Client: The site on the bacterial bifunctional protein HldE mixes nonpolar patches of helix with charged arginines and glutamates. How can a nanobody cover the greasy parts without stranding those charges away from water?

The target sequence is: MGEVVTEVELGERLRPLRAAGRRIAFANGHFDLLHVGHLRYLQAARREADLLVVAINDDDSVARLKGAGRPVVPAAERAELLAGLAAVDFVVVFAGDSPGPLLARLRPEVHCKGSDYGTPERVPEYEIVRAYGGRTALVGDPKDHATSDLIARVRALP

The starting nanobody is: QWQLVESGGGLVQAGGSLRLSCTASGFTFPILFMGWYRQTAGNEREWVAWIISSGASFYADSVKGRFTISRDNAKNTVYLQMNSLKPEDTAVYYCAATLPVPEPVFAPLYWGQGTPVTVSS

Folding the sequences together gives this model.
Amino acid sequence: MGEVVTEVELGERLRPLRAAGRRIAFANGHFDLLHVGHLRYLQAARREADLLVVAINDDDSVARLKGAGRPVVPAAERAELLAGLAAVDFVVVFAGDSPGPLLARLRPEVHCKGSDYGTPERVPEYEIVRAYGGRTALVGDPKDHATSDLIARVRALP
Amino acid sequence: QWQLVESGGGLVQAGGSLRLSCTASGFTFPILFMGWYRQTAGNEREWVAWIISSGASFYADSVKGRFTISRDNAKNTVYLQMNSLKPEDTAVYYCAATLPVPEPVFAPLYWGQGTPVTVSS
């Protein structure tokens, strides 16, 4: 079972693991209304390294990026749900719209993004990851599941 | 010791432009990541832009297309060109860098003193 941590707590947890040579995979996203596409994506991300850190956007960021009414699920609950997944070792909530600053400081060995980016070079943070010597990996299910599709189906129920 | 000194802040009307500068001293080149954060009263510092040692630049969505970060290695200086300024851009702007000696887990951020920017409507 994974842990929901602050950035400070994450540093404390990872220090002995990195001293032991463990490699970190890092995945980020909104993860609002979890679905099987999220699960498959995180399972694939976990296989890229020895442990998986998942970084999620705070509520303000999701509202800016997805619009009013989002997130449906508050960050604390999104984090708790993710920490319950077997593939996830740590969950951290970050402020702002981009994980770039967190990546530059944490420097995970693998930054995992969804396969819909096509090539690693199209991931916005690709050059940050490359600069510290990390690798960008495209992972996850080619079939897409979307939170908006789930919301639309729920709204259509009798 | 490492020092970051910002300049170029001030009062400007909406739609106007400012150019911020940050001069670094005591750092051995190259510094992997340098950039800008901003802070409004009562809030945590918000990331604005980063420039990496290769010259590639990255921006928060709120400033893309309006702000440009650049560096002049001969002057040991990083610039933030801020165009099409909005009242929402009002903040104290801080230069930041990751230290060249990485921590095992998190590289600490090193900060300048801040330069205030006020955008009036």
């Amino acid at each position: 079972m994974g842990e929901v941590v602050t950035e400070v707590e994450l540093g404390e947890r990872l220090r002995p693991l990195r001293a032991a040579g463990r490699r970190i995979a890092f995945a980020n996203g909104h993860f609002d209304l979890l679905h099987v596409g999220h699960l498959r994506y995180l399972q694939a991300a976990r296989r890229e390294a020895d442990l998986l850190v998942v970084a999620i956007n705070d509520d303000d960021s999701v509202a800016r990026l997805k619009g009013a009414g989002r997130p449906v699920v508050p960050a604390a609950e999104r984090a708790e749900l993710l920490a319950g997944l077997a593939a996830v070792d740590f969950v951290v909530v970050f402020a702002g719209d981009s994980p770039g600053p967190l990546l530059a400081r944490l420097r995970p060995e693998v930054h995992c993004k969804g396969s819909d980016y096509g090539t690693p070079e199209r991931v916005p943070e690709y050059e940050i990851v490359r600069a510290y010597g990390g690798r960008t990996a495209l992972v996850g299910d080619p079939k897409d599941h979307a939170t908006s599709d789930l919301i639309a189906r729920v709204r259509a129920l009798p | 010791q490492w020092q970051l000194v910002e300049s170029g802040g001030g009062l400007v009307q909406a739609g106007g432009s400012l150019r911020l500068s940050c001069t670094a001293s005591g750092f051995t080149f190259p510094i992997l990541f340098m950039g800008w954060y901003r802070q409004t009263a009562g809030n945590e510092r918000e990331w604005v832009a980063w420039i990496i040692s290769s010259g590639a630049s990255f921006y928060a969505d709120s400033v893309k297309g309006r702000f440009t970060i650049s560096r002049d290695n001969a002057k040991n200086t990083v610039y933030l060109q801020m165009n099409s300024l909005k009242p929402e851009d009002t903040a104290v702007y801080y230069c930041a860098a990751t230290l060249p000696v990485p921590e095992p887990v998190f590289a600490p951020l090193y900060w300048g003193q801040g330069t205030p920017v006020t955008v009036s409507s």

Consultant: We can compare each variant with the template, meaning the best design so far. The structures and binding effects are all computed, so they are plausible estimates rather than measurements. Numbering runs sequentially along each chain, not by an antibody scheme, and replacements are always in the binder.

Client: Take p.Phe33Leu in CDR1. The phenylalanine rests against target Ala104, Ile128 and Ala131.

Consultant: This variant is a poorer predicted binder. Leucine keeps only target Ala104, probably because it spans less of this nonpolar patch than the ring does.

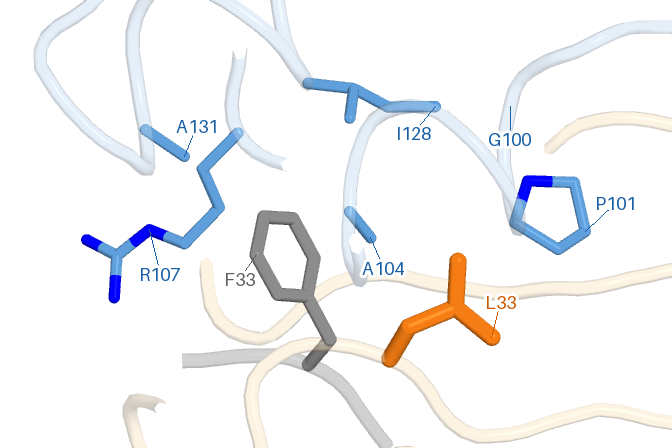
The p.Phe33Leu site, with the old side chain gray, the new one orange and target residues, including Ala104, Ile128 and Ala131, blue. Only one of the repeated predictions is pictured each time, with dashes for its possible hydrogen bonds; the text counts only contacts that most of the models share.

Client: What about p.Trp50Ile, p.Phe58Arg and p.Phe106Glu? In CDR2, Trp50 grazes target Pro101 and Ala104, and Phe58 meets target Glu127 and Ile128. In CDR3, Phe106 sits among target Glu7, Leu10, Gly11, Leu102, Arg105 and Leu106.

Consultant: Together they are predicted to destabilize the complex greatly, and no reliable binding arrangement emerges. Losing so much aromatic surface while adding charges may be responsible, but the replacements cannot be judged separately.

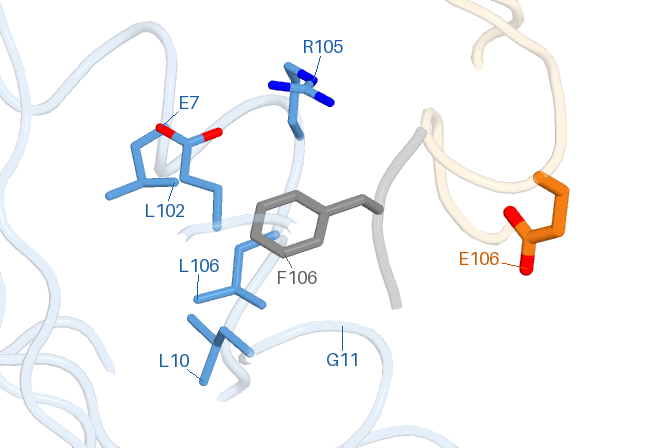
The p.Phe106Glu replacement, overlaid on the template's pose, with target Leu10, Leu102 and Leu106.

Client: And p.Phe106Leu with p.Ala107Gly? The ring occupies that leucine-lined pocket, and the alanine's backbone hydrogen-bonds to target Arg105.

Consultant: The pair is predicted to be harmful. Leucine misses target Leu102, and glycine loses the hydrogen bonds. A less filled pocket and a looser backbone could both contribute.

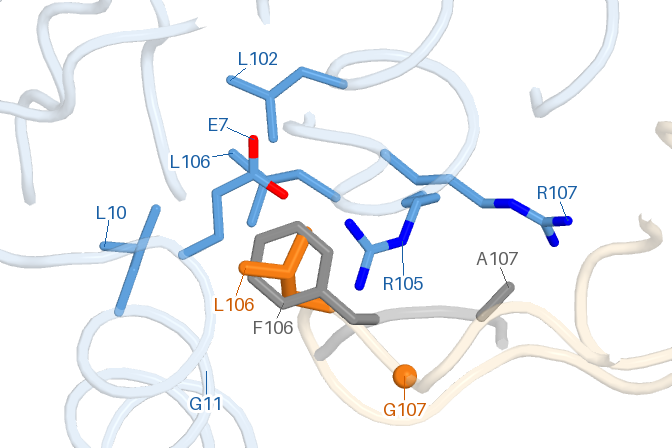
The p.Phe106Leu and p.Ala107Gly replacements beside target Leu102, Arg105 and Leu106.

Client: How does p.Val105Phe fare? This CDR3 valine lies against target Gly11, Leu14 and Arg15.

Consultant: It is predicted to be harmless but no improvement, so the template stays. The ring lies farther along, against target Arg18 and Ala19, apparently trading one patch for a comparable one.

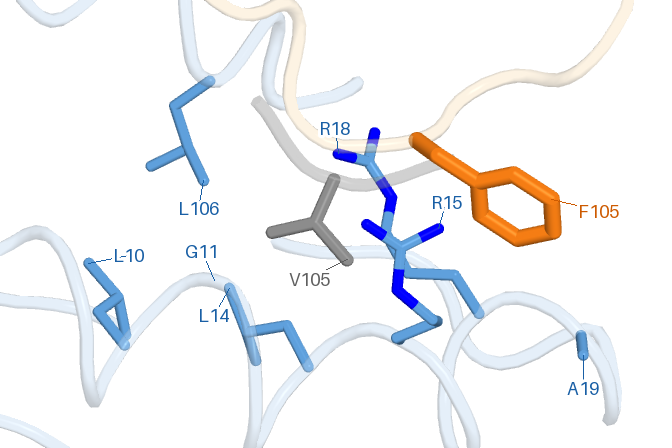
The p.Val105Phe site with target Gly11, Leu14, Arg15, Arg18 and Ala19.

Client: Suppose p.Phe33Leu comes with p.Pro100Met. The ring touches target Ala104, Ile128 and Ala131, while the CDR3 proline has no lasting contact.

Consultant: That gives a better predicted binder, which becomes the template. Methionine reaches target Tyr132, while leucine only brushes target Ala104. Since the leucine alone is unfavorable, the gain points to methionine, whose flexible, sulfur-containing chain generally suits an aromatic neighbor.

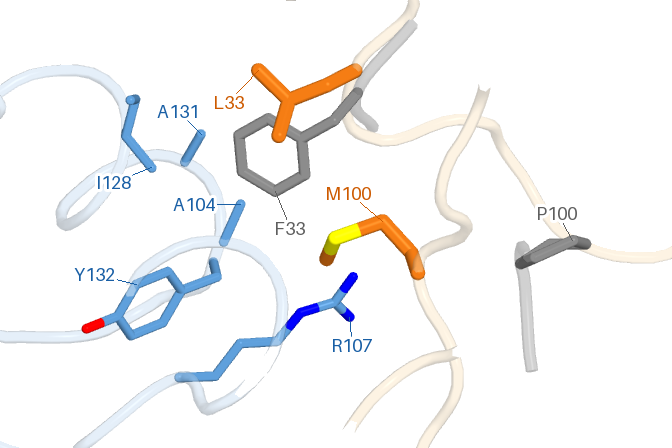
The p.Phe33Leu and p.Pro100Met replacements with target Ala104, Ile128 and Tyr132.

Client: Consider p.Ala56Asn and p.Met100Asp. The CDR2 alanine touches target Glu127, and the methionine touches target Tyr132.

Consultant: They are predicted to be very harmful. Asparagine retains target Glu127, but aspartate finds no steady partner. Losing the tyrosine contact is a likely cause, though asparagine may share the blame.

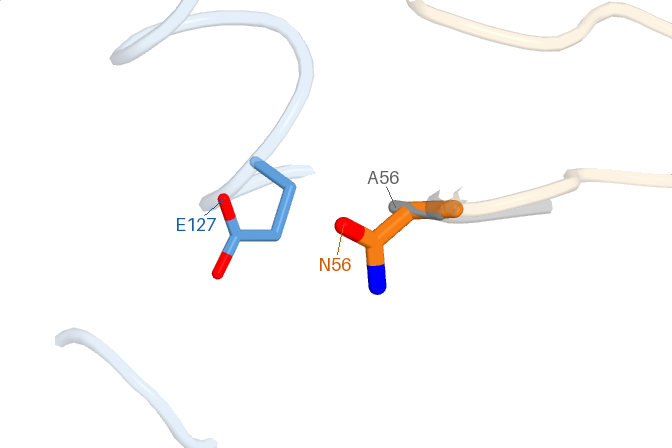
The p.Ala56Asn site beside target Glu127.

Client: What does p.Phe58Val do? In this template, the ring leans on target Ile128.

Consultant: It is predicted to stabilize the complex and is carried forward. Valine touches target Pro124, while binder Leu32 gains target Ala104 and binder Leu33 gains target Ile128. Binder Asp61 also loses an unfavorable approach to target Asp97. The smaller side chain may let the interface settle differently.

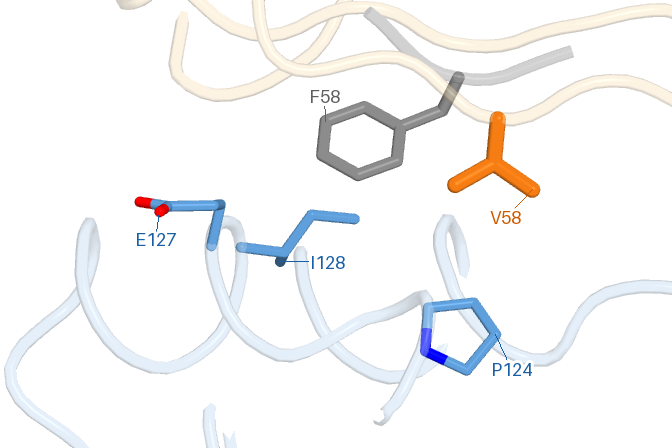
The p.Phe58Val site with target Pro124, Glu127 and Ile128.

Client: And p.Val101Pro? This CDR3 valine hydrogen-bonds through its backbone to target Arg107.

Consultant: The result is a far poorer predicted binder. Proline still touches that arginine, but the hydrogen bond disappears, as does one from binder Glu103. Proline lacks an amide hydrogen and restricts the backbone, and either property could upset this loop.

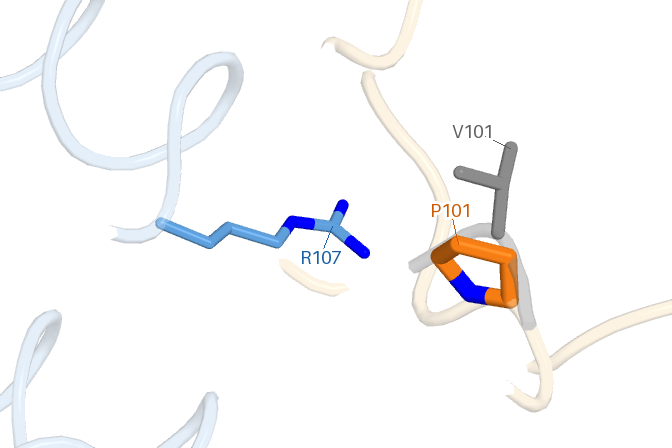
The p.Val101Pro site beside target Arg107.

Client: What of p.Val58Asn, p.Thr98Ile and p.Pro102Asp? The valine meets target Pro124. In CDR3, the threonine touches target Ala104 and Arg105, and the proline has no regular partner.

Consultant: This combination is predicted to be helpful, and all three enter the template. Isoleucine keeps threonine's contacts and adds target Pro101. Asparagine skims target Ser98, Pro124 and Glu125, while aspartate makes no lasting contact. Fuller nonpolar packing is a plausible reason, though this variant alone cannot assign credit.

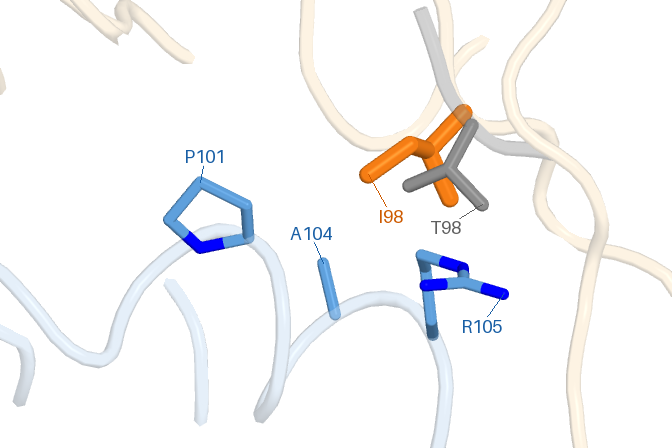
The p.Thr98Ile site with target Pro101, Ala104 and Arg105.

Client: How about p.Ala56Ser and p.Met100Leu, where the old residues contact target Glu127 and Tyr132, respectively?

Consultant: Predicted binding is about the same, and the template stands. Both contacts persist, suggesting that another sizable nonpolar chain can serve beside the tyrosine.

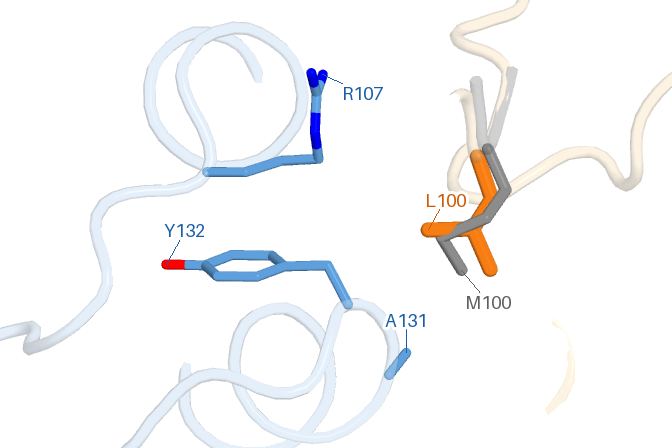
The p.Met100Leu site with target Arg107, Ala131 and Tyr132.

Client: Take p.Ile52Thr, p.Ser54Phe and p.Val105Asn. In CDR2, the isoleucine contacts target Glu127 and Ile128, and the serine grazes that glutamate. The valine's patch is around target Gly11, Leu14 and Arg15.

Consultant: These are predicted to destabilize the complex severely. Threonine keeps isoleucine's partners, and phenylalanine reaches target Ala131. Asparagine hydrogen-bonds to the backbone of target Gly11 but leaves Leu14 and Arg15. Polar groups may be poor substitutes on these nonpolar surfaces, although no single cause is isolated.

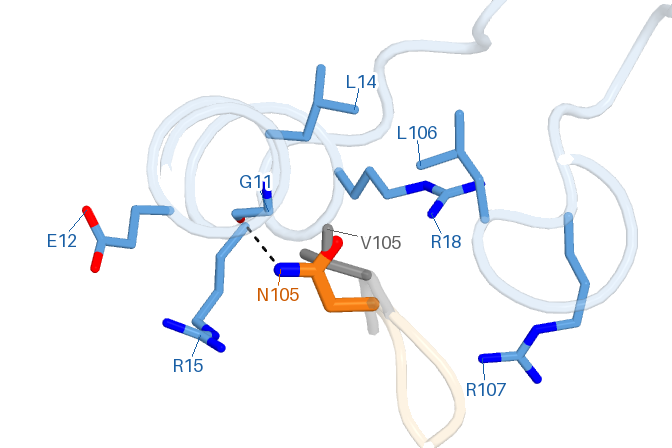
The p.Val105Asn site with target Gly11, Leu14 and Arg15.

Client: What happens with p.Glu103Asp and p.Leu109Val in CDR3? The glutamate has no steady contact, and the leucine lies along target Arg105.

Consultant: The pair is predicted to be harmless, with no gain to carry forward. Valine keeps that contact, and aspartate's backbone bonds to target Arg107, while binder Val105 loses target Leu14. These small shifts may offset each other.

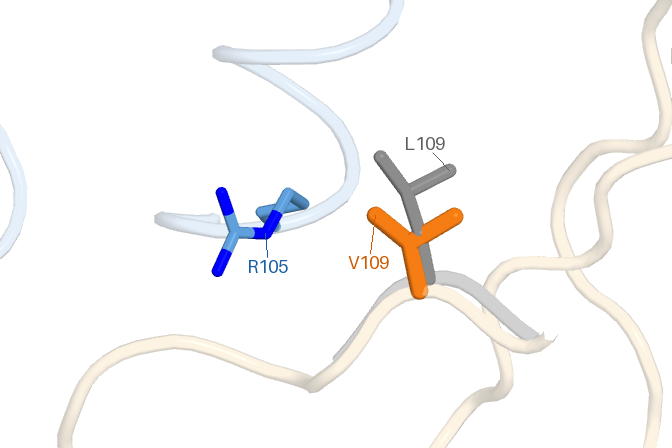
The p.Leu109Val site beside target Arg105.

Client: And p.Leu33Phe, p.Ile52Leu and p.Ala56Val? On the target, the leucine touches Ala104 and Ile128, the isoleucine Glu127 and Ile128, and the alanine Glu127.

Consultant: This is a much poorer predicted binder. The ring meets target Pro101 and Ala104, and the other replacements keep their partners. However, binder Trp50 loses its hydrogen bond to target Ser98, and binder Leu32 loses target Tyr132. The added bulk may be displacing neighbors.

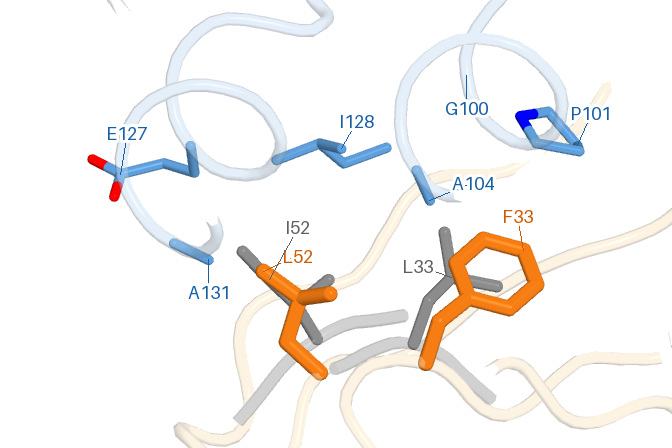
The p.Leu33Phe and p.Ile52Leu replacements with target Pro101, Ala104, Glu127 and Ile128.

Client: Consider p.Met100Pro with p.Phe106Leu. The methionine rests on target Tyr132, and the ring sits in the target's leucine-lined pocket.

Consultant: Here the replacements are predicted to be very harmful. Proline gives up the tyrosine, though its backbone bonds to target Arg107. Leucine loses target Leu10, Gly11 and Leu102. Thinner packing at both sites probably explains the result.

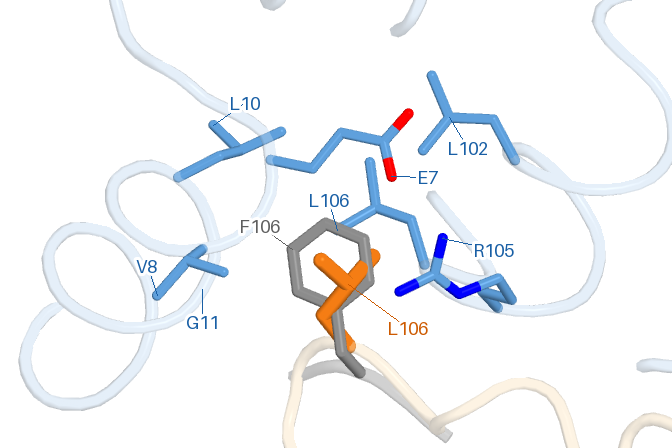
The p.Phe106Leu site with target Leu10, Gly11, Leu102 and Leu106.

Client: What about p.Phe106Asp and p.Leu109Val, replacing that same ring and the leucine against target Arg105?

Consultant: They are predicted to destabilize the complex. Aspartate forms a salt bridge and a backbone hydrogen bond with target Arg105 but abandons the rest of the pocket. Valine keeps its contact and is tolerated in an earlier variant, so the missing ring is the likelier cause.

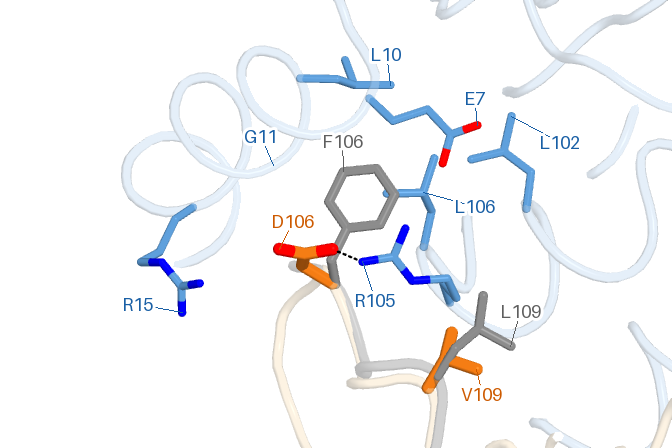
The p.Phe106Asp and p.Leu109Val replacements with target Leu102, Arg105 and Leu106.

Client: How do p.Leu33Thr, p.Ser54Ala and p.Phe106Tyr fare? The leucine contacts target Ala104 and Ile128, the serine skims target Glu127, and the ring occupies its pocket.

Consultant: They make a far poorer predicted binder. Its placement on the target is too uncertain for contacts to explain why. Burying new hydroxyl groups could be costly, but that is conjecture.

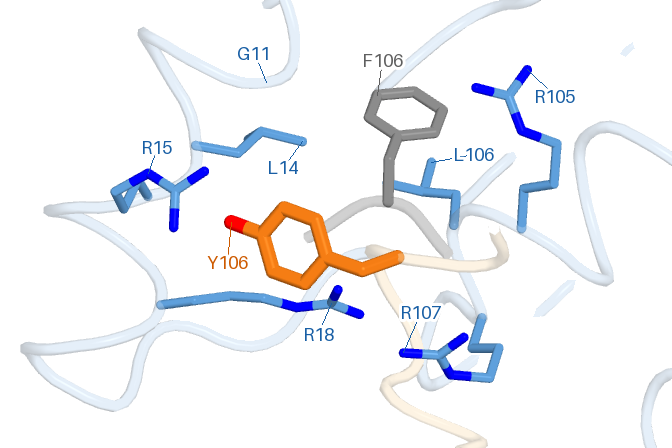
The p.Phe106Tyr replacement, overlaid on the template's pose, with target Gly11, Leu14, Arg105 and Leu106.

Client: And p.Ile98Thr alone? The isoleucine lies against target Pro101, Ala104 and Arg105.

Consultant: It is predicted to destabilize the complex greatly. Threonine only brushes target Ala104, Arg105 and Arg107, and contacts elsewhere with target Leu14, Asp97 and Tyr132 are lost. This isolates the isoleucine's value and suggests that its nonpolar bulk helps seat the wider interface.

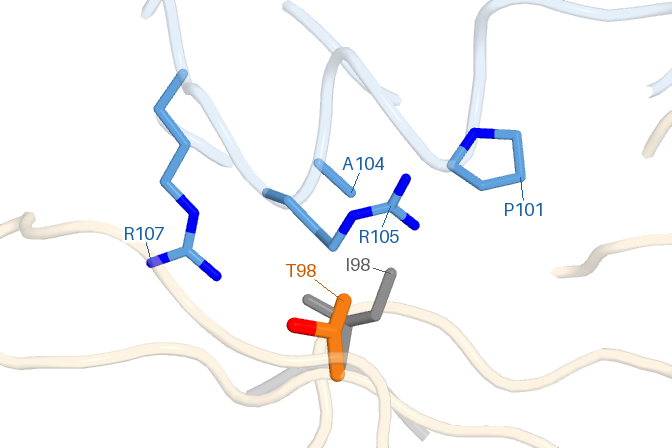
The p.Ile98Thr site with target Pro101, Ala104, Arg105 and Arg107.

Client: Which design comes out best overall?

Consultant: The one carrying p.Phe33Leu, p.Phe58Asn, p.Thr98Ile, p.Pro100Met and p.Pro102Asp relative to the start. It is a far better predicted binder than the starting nanobody, with a confidently modelled interface.

Its sequence is: QWQLVESGGGLVQAGGSLRLSCTASGFTFPILLMGWYRQTAGNEREWVAWIISSGASNYADSVKGRFTISRDNAKNTVYLQMNSLKPEDTAVYYCAAILMVDEPVFAPLYWGQGTPVTVSS

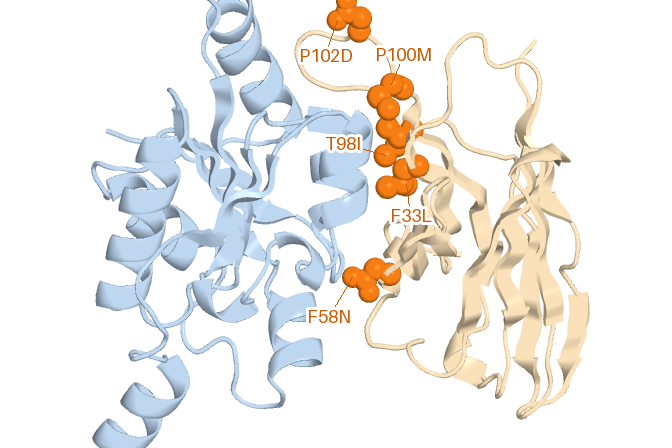
The whole final complex, with the target pale blue, the binder pale orange and side chains that differ from the start as orange spheres.

Client: So what does this target want from a binder?

Consultant: The predictions favor nonpolar packing led by CDR3. That means isoleucine at binder position 98 against target Pro101, Ala104 and Arg105, methionine or leucine at 100 against target Tyr132, and phenylalanine at 106 among target Leu10, Leu102 and Leu106, although that ring is never replaced alone. Binder position 105 accepts valine or phenylalanine, and 109 accepts leucine or valine.

Alongside, binder Leu32, Leu33, Trp50 and Ile52 cover the surface around target Ala104 and Ile128. The favored polar contacts come largely from the binder's backbone, including Val101 to target Arg107 and Ala107 to target Arg105. At binder position 58, something smaller than phenylalanine is preferred.

The predictions argue against proline at binder position 101 and threonine at 98. With less certainty, because the replacements come in groups, they also disfavor acidic residues at 100 or 106, added polarity at 33, 52 and 105, and extra bulk around 33 and 56 together.